Q: The target is a putative nickel-responsive regulator from Acidobacteriota.

Target sequence: MAGLERITLAIDSDLLSRFDRLLAARGLGNRSEAVRDLIRARLVEEERSTGRKEVVGSLTLLYDHEQRELSDRLVEAGHHHHGARVLATLHVHLDERLCLELLALRGTPAELRLFADALLGLKGVMHGQLVVSSPAVASPRRRRRGKAGAHAHPHDHPHSH

Starting minibinder: RERVITLHVDPPDDESEEARGLFMDRMLEHGVSAEFVRETLEIFLRRFEALRRRRSKSAEMTFRIYQ

Computed backbone of the complex, before any changes:
């Protein structure tokens, strides 16, 4: 137990039940050890091997625009690191100081994480979230498309994207 | 080859659908599932809406496409 820290996680109960079933199926009864193993496996995957297969990811950033044109600098930083390629961006000026940006990226998983980490370390970046597409099998997701659509604003005309 | 499209979106969100469509099309060209794109945009728009509520009206959305 030396070197262990305790943390508290709020986890959706349905998600946790599915996780517990997976652990039971694998003969793993200890949630804490399973979580540590997941963290370790993820870190090892990032540090030791870079997948050679390129994937697509999305990076959402919230940042302070005081450093003028930070969005352009974000793209340039990515190019200079020889990391992910930026496919497209959506950039929203929320006010004179706050920007919300979505970047579509292509690269190996390691390249996407390096790109995201570099941007998250820039001054003025307040929050960031990288999501990487699954290249092989899309796991069943329990995301409900509840009435949150009113706030995700599907004004939905009978047309497709 | 780079292509830049700039869309201005006042708050109502009357032209964000076009920008979302272009963004979605670009990601689909690169082989992701439509489900991934939809989830990505949903997260983005939810965050935009939450932040917009605390602010004045004008917001600008710029769409850029690379290569």
């Amino acid at each position: 137990m030396a070197g262990l820290e305790r943390i508290t996680l709020a986890i959706d109960s349905d998600l946790l039940s599915r996780f517990d079933r997976l652990l039971a199926a694998r003969g793993l009864g200890n949630r804490s050890e399973a979580v540590r193993d997941l963290i370790r496996a993820r870190l090892v995957e990032e540090e030791r091997s870079t997948g050679r297969k390129e994937v697509v990811g999305s990076l959402t950033l919230l940042y302070d625009h005081e450093q003028r044109e930070l969005s352009d600098r974000l793209v340039e930083a990515g190019h200079h690191h020889h990391g992910a390629r930026v496919l497209a961006t959506l950039h929203v000026h929320l006010d004179e100081r706050l920007c919300l940006e979505l970047l579509a990226l292509r690269g190996t998983p390691a390249e996407l994480r390096l790109f995201a980490d570099a941007l998250l370390g820039l001054k003025g970046v307040m929050h960031g979230q990288l999501v990487v597409s699954s290249p092989a099998v899309a796991s069943p997701r329990r995301r409900r498309r509840g009435k949150a659509g009113a706030h995700a604003h599907p004004h939905d005309h009978p047309h497709s994207h | 080859r780079e292509r830049v499209i700039t869309l201005h979106v006042d708050p109502p969100d009357d032209e964000s659908e076009e920008a979302r469509g272009l963004f979605m099309d670009r990601m689909l060209e690169h082989g992701v599932s439509a489900e991934f794109v939809r989830e990505t945009l949903e997260i983005f728009l939810r965050r935009f809406e939450a932040l917009r509520r605390r602010r004045s009206k004008s917001a600008e959305m710029t769409f850029r496409i690379y290569q």

A: All structures and outcomes here are computational predictions for the binding interface, not measurements.

Q: What does R55S+T62S do to the binder? Loop residue Arg55 forms a salt bridge with target Asp95 and hydrogen bonds to target Leu94's backbone, while Thr62 pairs with target His91.

A: It ranks about level with the start, which remains the current lead. Ser55 only grazes the target, so the salt bridge seems dispensable. Ser62 keeps the pairing, which runs through the backbone.

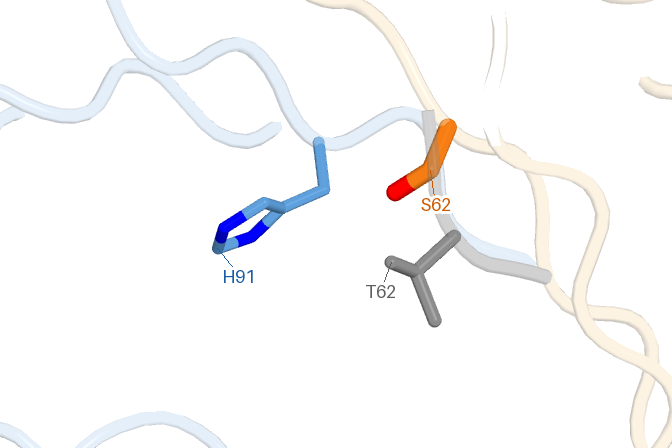
T62S beside target His91, with the old side chain gray, the new one orange and target residues blue. In every panel, a dashed line is a polar contact in that particular model; the text counts only contacts that most of the models share.

Q: What if R55E reverses the charge facing target Asp95?

A: The ranking holds steady, so the edit is not kept. Glu55 makes no lasting contact, again suggesting that Arg55 contributes little.

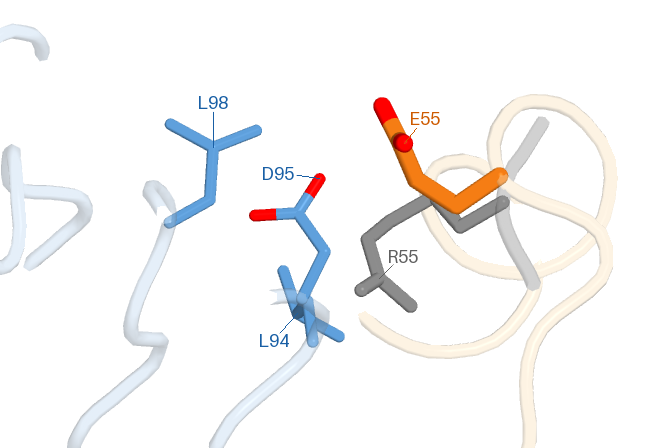
R55E with target Leu94, Asp95 and Leu98.

Q: Phe63, on the binder's second strand, rests on target Ala88 and Leu90. How does F63N fare?

A: It scores below the current lead. Asn63 retains only Leu90, the pose shifts, and binder Arg47 loses its hydrogen bond to target His127. A polar amide probably suits this hydrophobic patch poorly.

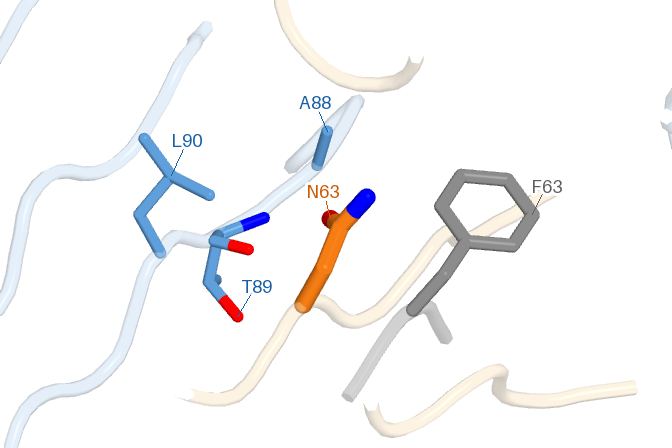
F63N with target Ala88, Thr89 and Leu90.

Q: And D13I+E49M? Neither Asp13, in a loop, nor Glu49, in the second helix, has a steady target contact.

A: The ranking is essentially unchanged, and neither is adopted. The new hydrophobic side chains find no stable partner on the target either.

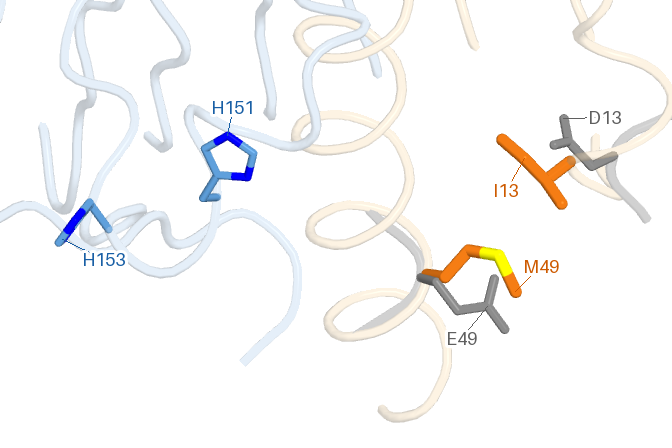
D13I+E49M with target His151 and His153.

Q: Take R26H+F36K. Arg26, in the first helix, hydrogen bonds to target Leu87's backbone. Phe36, in the second, lies against target Val131, Val132 and Ser133.

A: This is expected to be a weaker binder. No reliable pose emerges, so the new contacts are unknown. Histidine's shorter reach or lysine's charge beside the valines could be responsible.

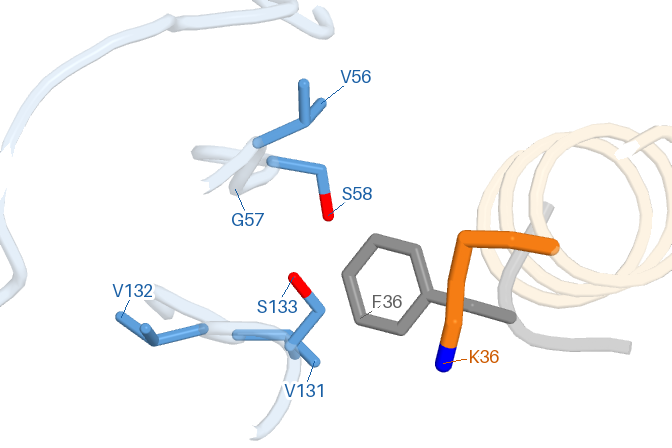
F36K with target Val56 to Ser58 and Val131 to Ser133.

Q: Glu39, in the second helix, has no regular target partner. What comes of E39F?

A: It ranks lower. Phe39 finds no partner either, so the contacts leave the drop unexplained.

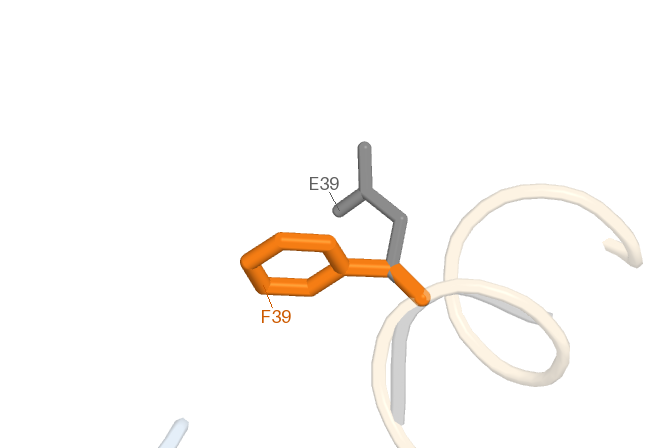
E39F, with the old binder overlaid on the new pose and no target residue near enough to draw.

Q: What about F36W+R47N? Phe36 covers target Val131 to Ser133, and Arg47, along the same helix, touches target Leu100 and bonds to His127.

A: It scores alongside the current lead and is set aside. Trp36 meets target Gly57, Ser58, Val131 and Ser133, while Asn47 just brushes Leu100. A larger aromatic seems tolerated, though the edits could offset each other.

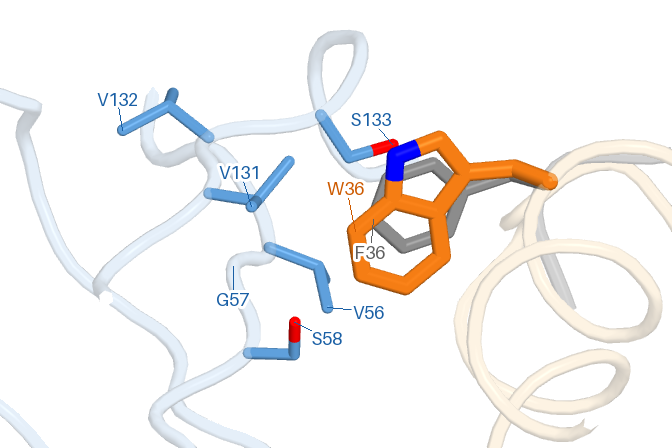
F36W with target Val56 to Ser58 and Val131 to Ser133, the old binder overlaid on the new pose.

Q: How does R47Q+F63L compare? Arg47 contacts target Leu100 and His127, and Phe63 contacts target Ala88 and Leu90.

A: It is expected to be a stronger binder and becomes the current lead. Gln47 keeps Leu100 without the His127 bond, Leu63 keeps Leu90, and binder Tyr66 gains target Ala88. Leucine may preserve hydrophobic packing that asparagine could not, but neither edit can be credited alone.

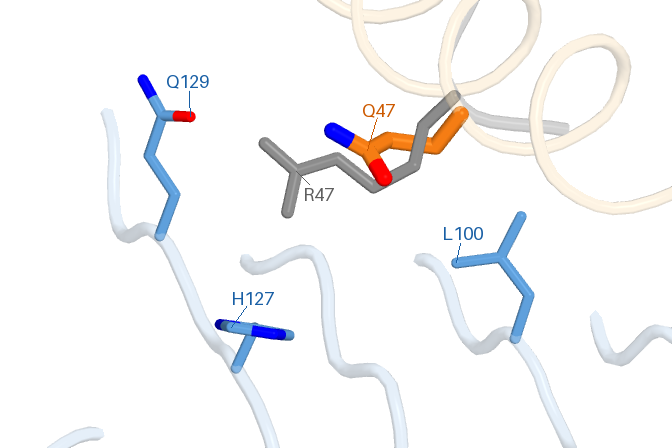
R47Q with target Leu100, His127 and Gln129.

Q: Phe23, in the first helix, spans target Ala88 to Leu90 and Leu102 to Ala104. What happens with F23Y?

A: The ranking hardly moves, so phenylalanine stays. Tyr23 holds target Ala88, Leu90, Leu102 and Ala104 but releases Thr89 and Leu103. The shared ring probably does most of the work.

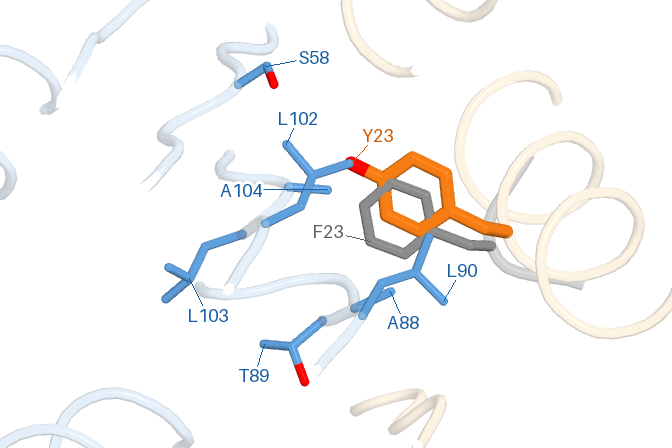
F23Y with target Ser58, Ala88 to Leu90 and Leu102 to Ala104.

Q: And I65L, where the second strand only skims target Leu87 and Ala88?

A: It ties with the current lead, which stands. Leu65 makes the same faint contacts, so branching apparently matters little here.

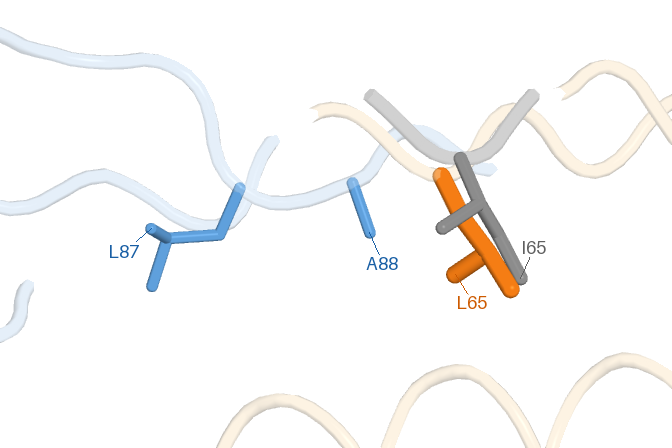
I65L with target Leu87 and Ala88.

Q: Val32, in the loop between the helices, sits against target Val56. What does V32M do?

A: It ranks lower. Met32 still touches Val56, but binder Thr40 loses a hydrogen bond to target Ser58, and Gln47 leaves target Leu100. The longer side chain may nudge the second helix.

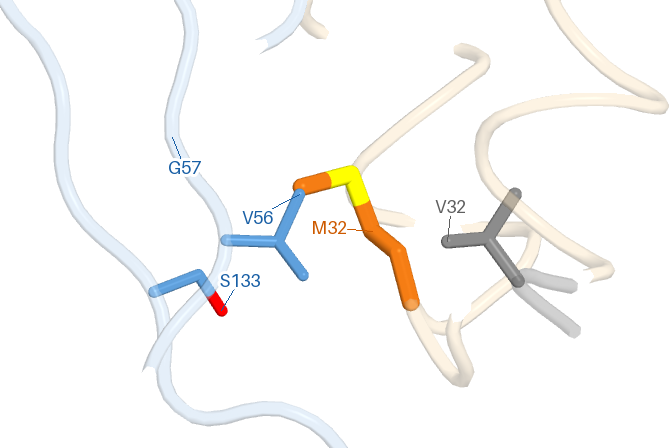
V32M with target Val56, Gly57 and Ser133.

Q: What about I43T? Ile43, in the second helix, lightly touches target Thr60, Gln129 and Val131.

A: It scores above the current lead and replaces it. Thr43 has no steady contact. Binder Leu51 gains target Leu100, while Gln47 loses it and Thr40 loses target Ser58. A smaller, polar residue may suit this partly polar edge, but the contacts offer no clear explanation.

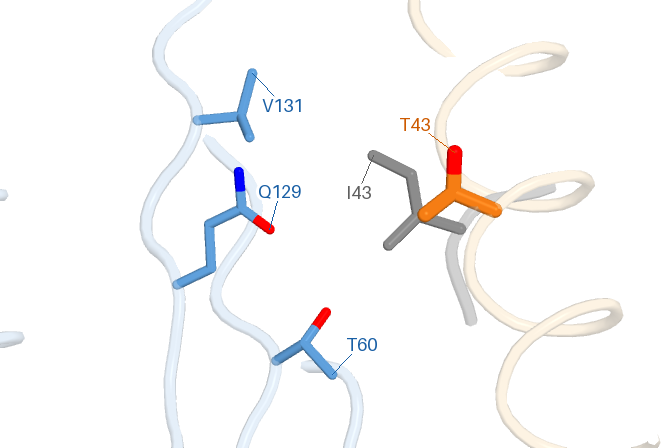
I43T with target Thr60, Gln129 and Val131.

Q: Back at Val32 and its partner, target Val56, how does V32Q fare?

A: It is expected to be a weaker binder, although Gln32 keeps that contact and adds a hydrogen bond to Val56's backbone. Taken with methionine, this suggests the loop prefers a compact side chain.

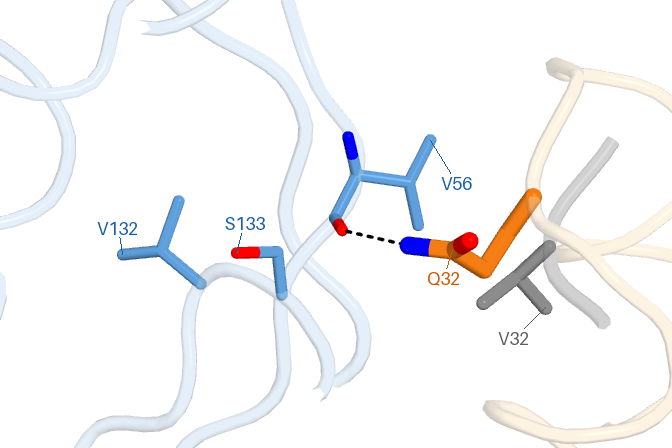
V32Q with target Val56, Val132 and Ser133.

Q: Consider R26F+A59E. Arg26 lies on target Leu87 and Ala88 and bonds to Leu87's backbone, near the like-charged target Arg85. Ala59, on the second strand, grazes target His93.

A: It scores far below the current lead. Phe26 keeps only a nonpolar contact with Leu87, Glu59 has no steady contact, and binder Phe23 loses target Thr89, Leu90 and Leu102. Losing arginine's hydrogen bond may unseat the first helix, though Glu59 could share the blame.

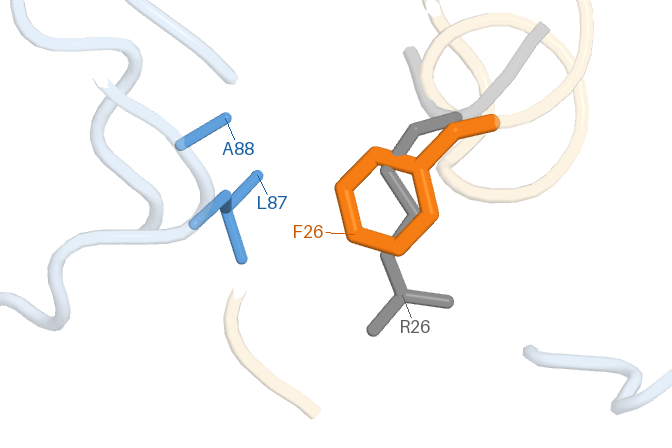
R26F with target Leu87 and Ala88, the old binder overlaid on the new pose.

Q: Arg20, in the first helix, just reaches target Leu90. What follows from R20L?

A: The design ranks higher and becomes the current lead. Leu20 also only brushes Leu90. An uncharged side chain may suit that hydrophobic neighbor, but no added contact accounts for the gain.

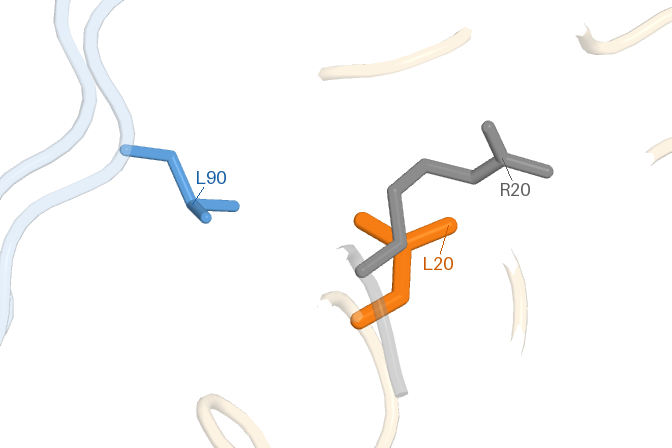
R20L with target Leu90.

Q: And E60I? Glu60, on the second strand, pairs backbone to backbone with target His93.

A: It scores below the current lead. Ile60 preserves the pairing, so the cause is unclear. This end of the strand may prefer a polar side chain.

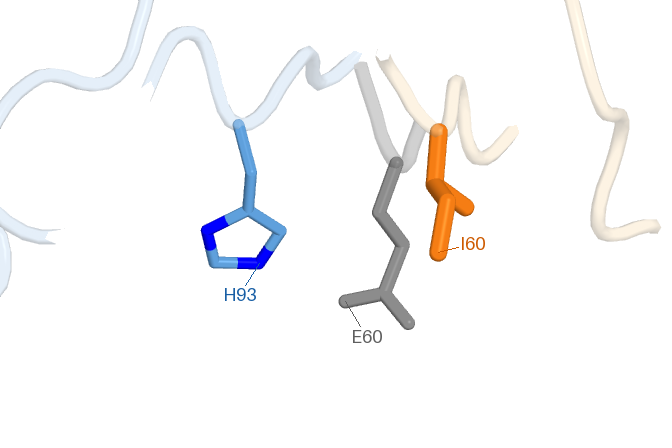
E60I with target His93.

Q: What of L41R+Y66P? Leu41, in the second helix, skims target Leu90 and Leu102. Tyr66, on the second strand, covers target Val86 to Ala88 and pairs with Leu87's backbone.

A: It is expected to be a weaker binder. Arg41 has no steady contact, and Pro66 retains only Val86. Proline lacks a backbone NH, which likely explains the lost pairing, though Arg41 may also contribute to the drop.

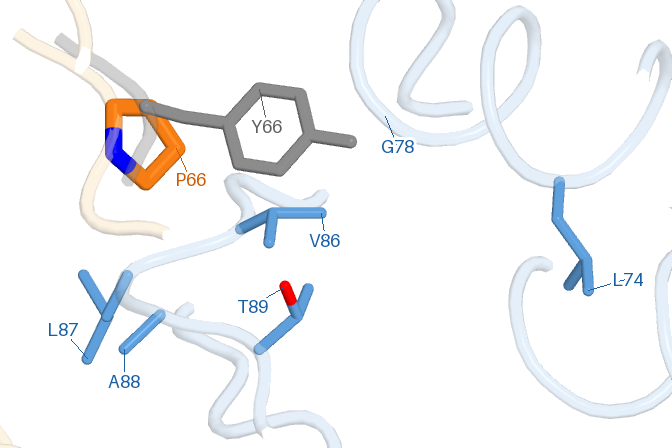
Y66P with target Leu74, Gly78 and Val86 to Thr89.

Q: How about L28Q+F36I? Leu28, in the first helix, has no lasting target contact, while Phe36 meets target Gly57 and Val131 to Ser133.

A: It ranks lower. Neither new residue holds the target steadily. Isoleucine probably lacks the reach of an aromatic ring, although Gln28's effect cannot be separated out.

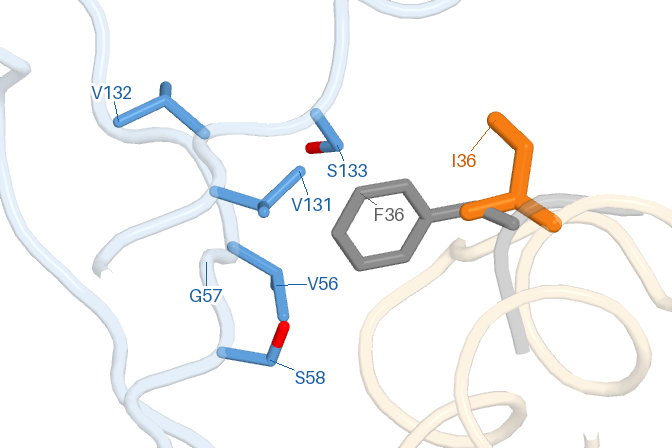
F36I with target Val56 to Ser58 and Val131 to Ser133.

Q: Which design is best overall?

A: The one carrying R20L+I43T+R47Q+F63L, which ranks far higher than the start and has a confidently predicted interface.

Final sequence: RERVITLHVDPPDDESEEALGLFMDRMLEHGVSAEFVRETLETFLRQFEALRRRRSKSAEMTLRIYQ

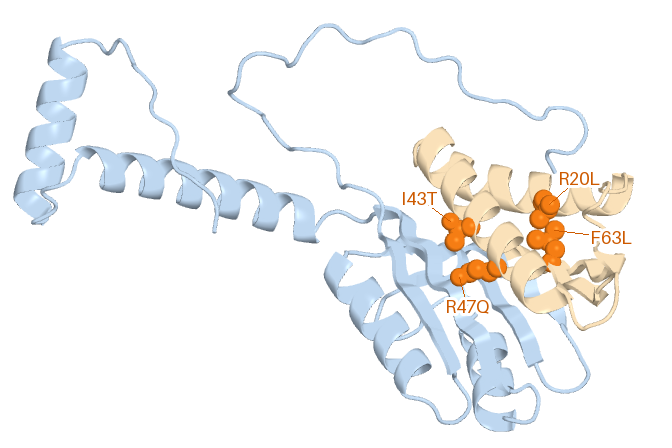
The whole final complex, with the target pale blue, the binder pale orange and side chains that differ from the start as orange spheres.

Q: What does this target want from a binder?

A: The predictions favor extending its sheet and covering the hydrophobic face. Binder positions 60, 62, 64 and 66 pair through their backbones with target His93, His91, Thr89 and Leu87. Binder Phe23, Phe44, Phe48, Leu51, Met61 and Leu63 cover the patch around target Leu90, Val92, Leu94 and Leu102, though several of these are never varied.

On the binder, they favor aromatics at 23 and 36, compact valine at 32, leucine at 20, threonine at 43 and glutamate at 39 and 60. Paired edits also point to arginine at 26, and to glutamine at 47 with leucine at 63. The salt bridge from 55 appears optional. They disfavor long side chains at 32, polar asparagine at 63 and, probably, proline in the pairing strand.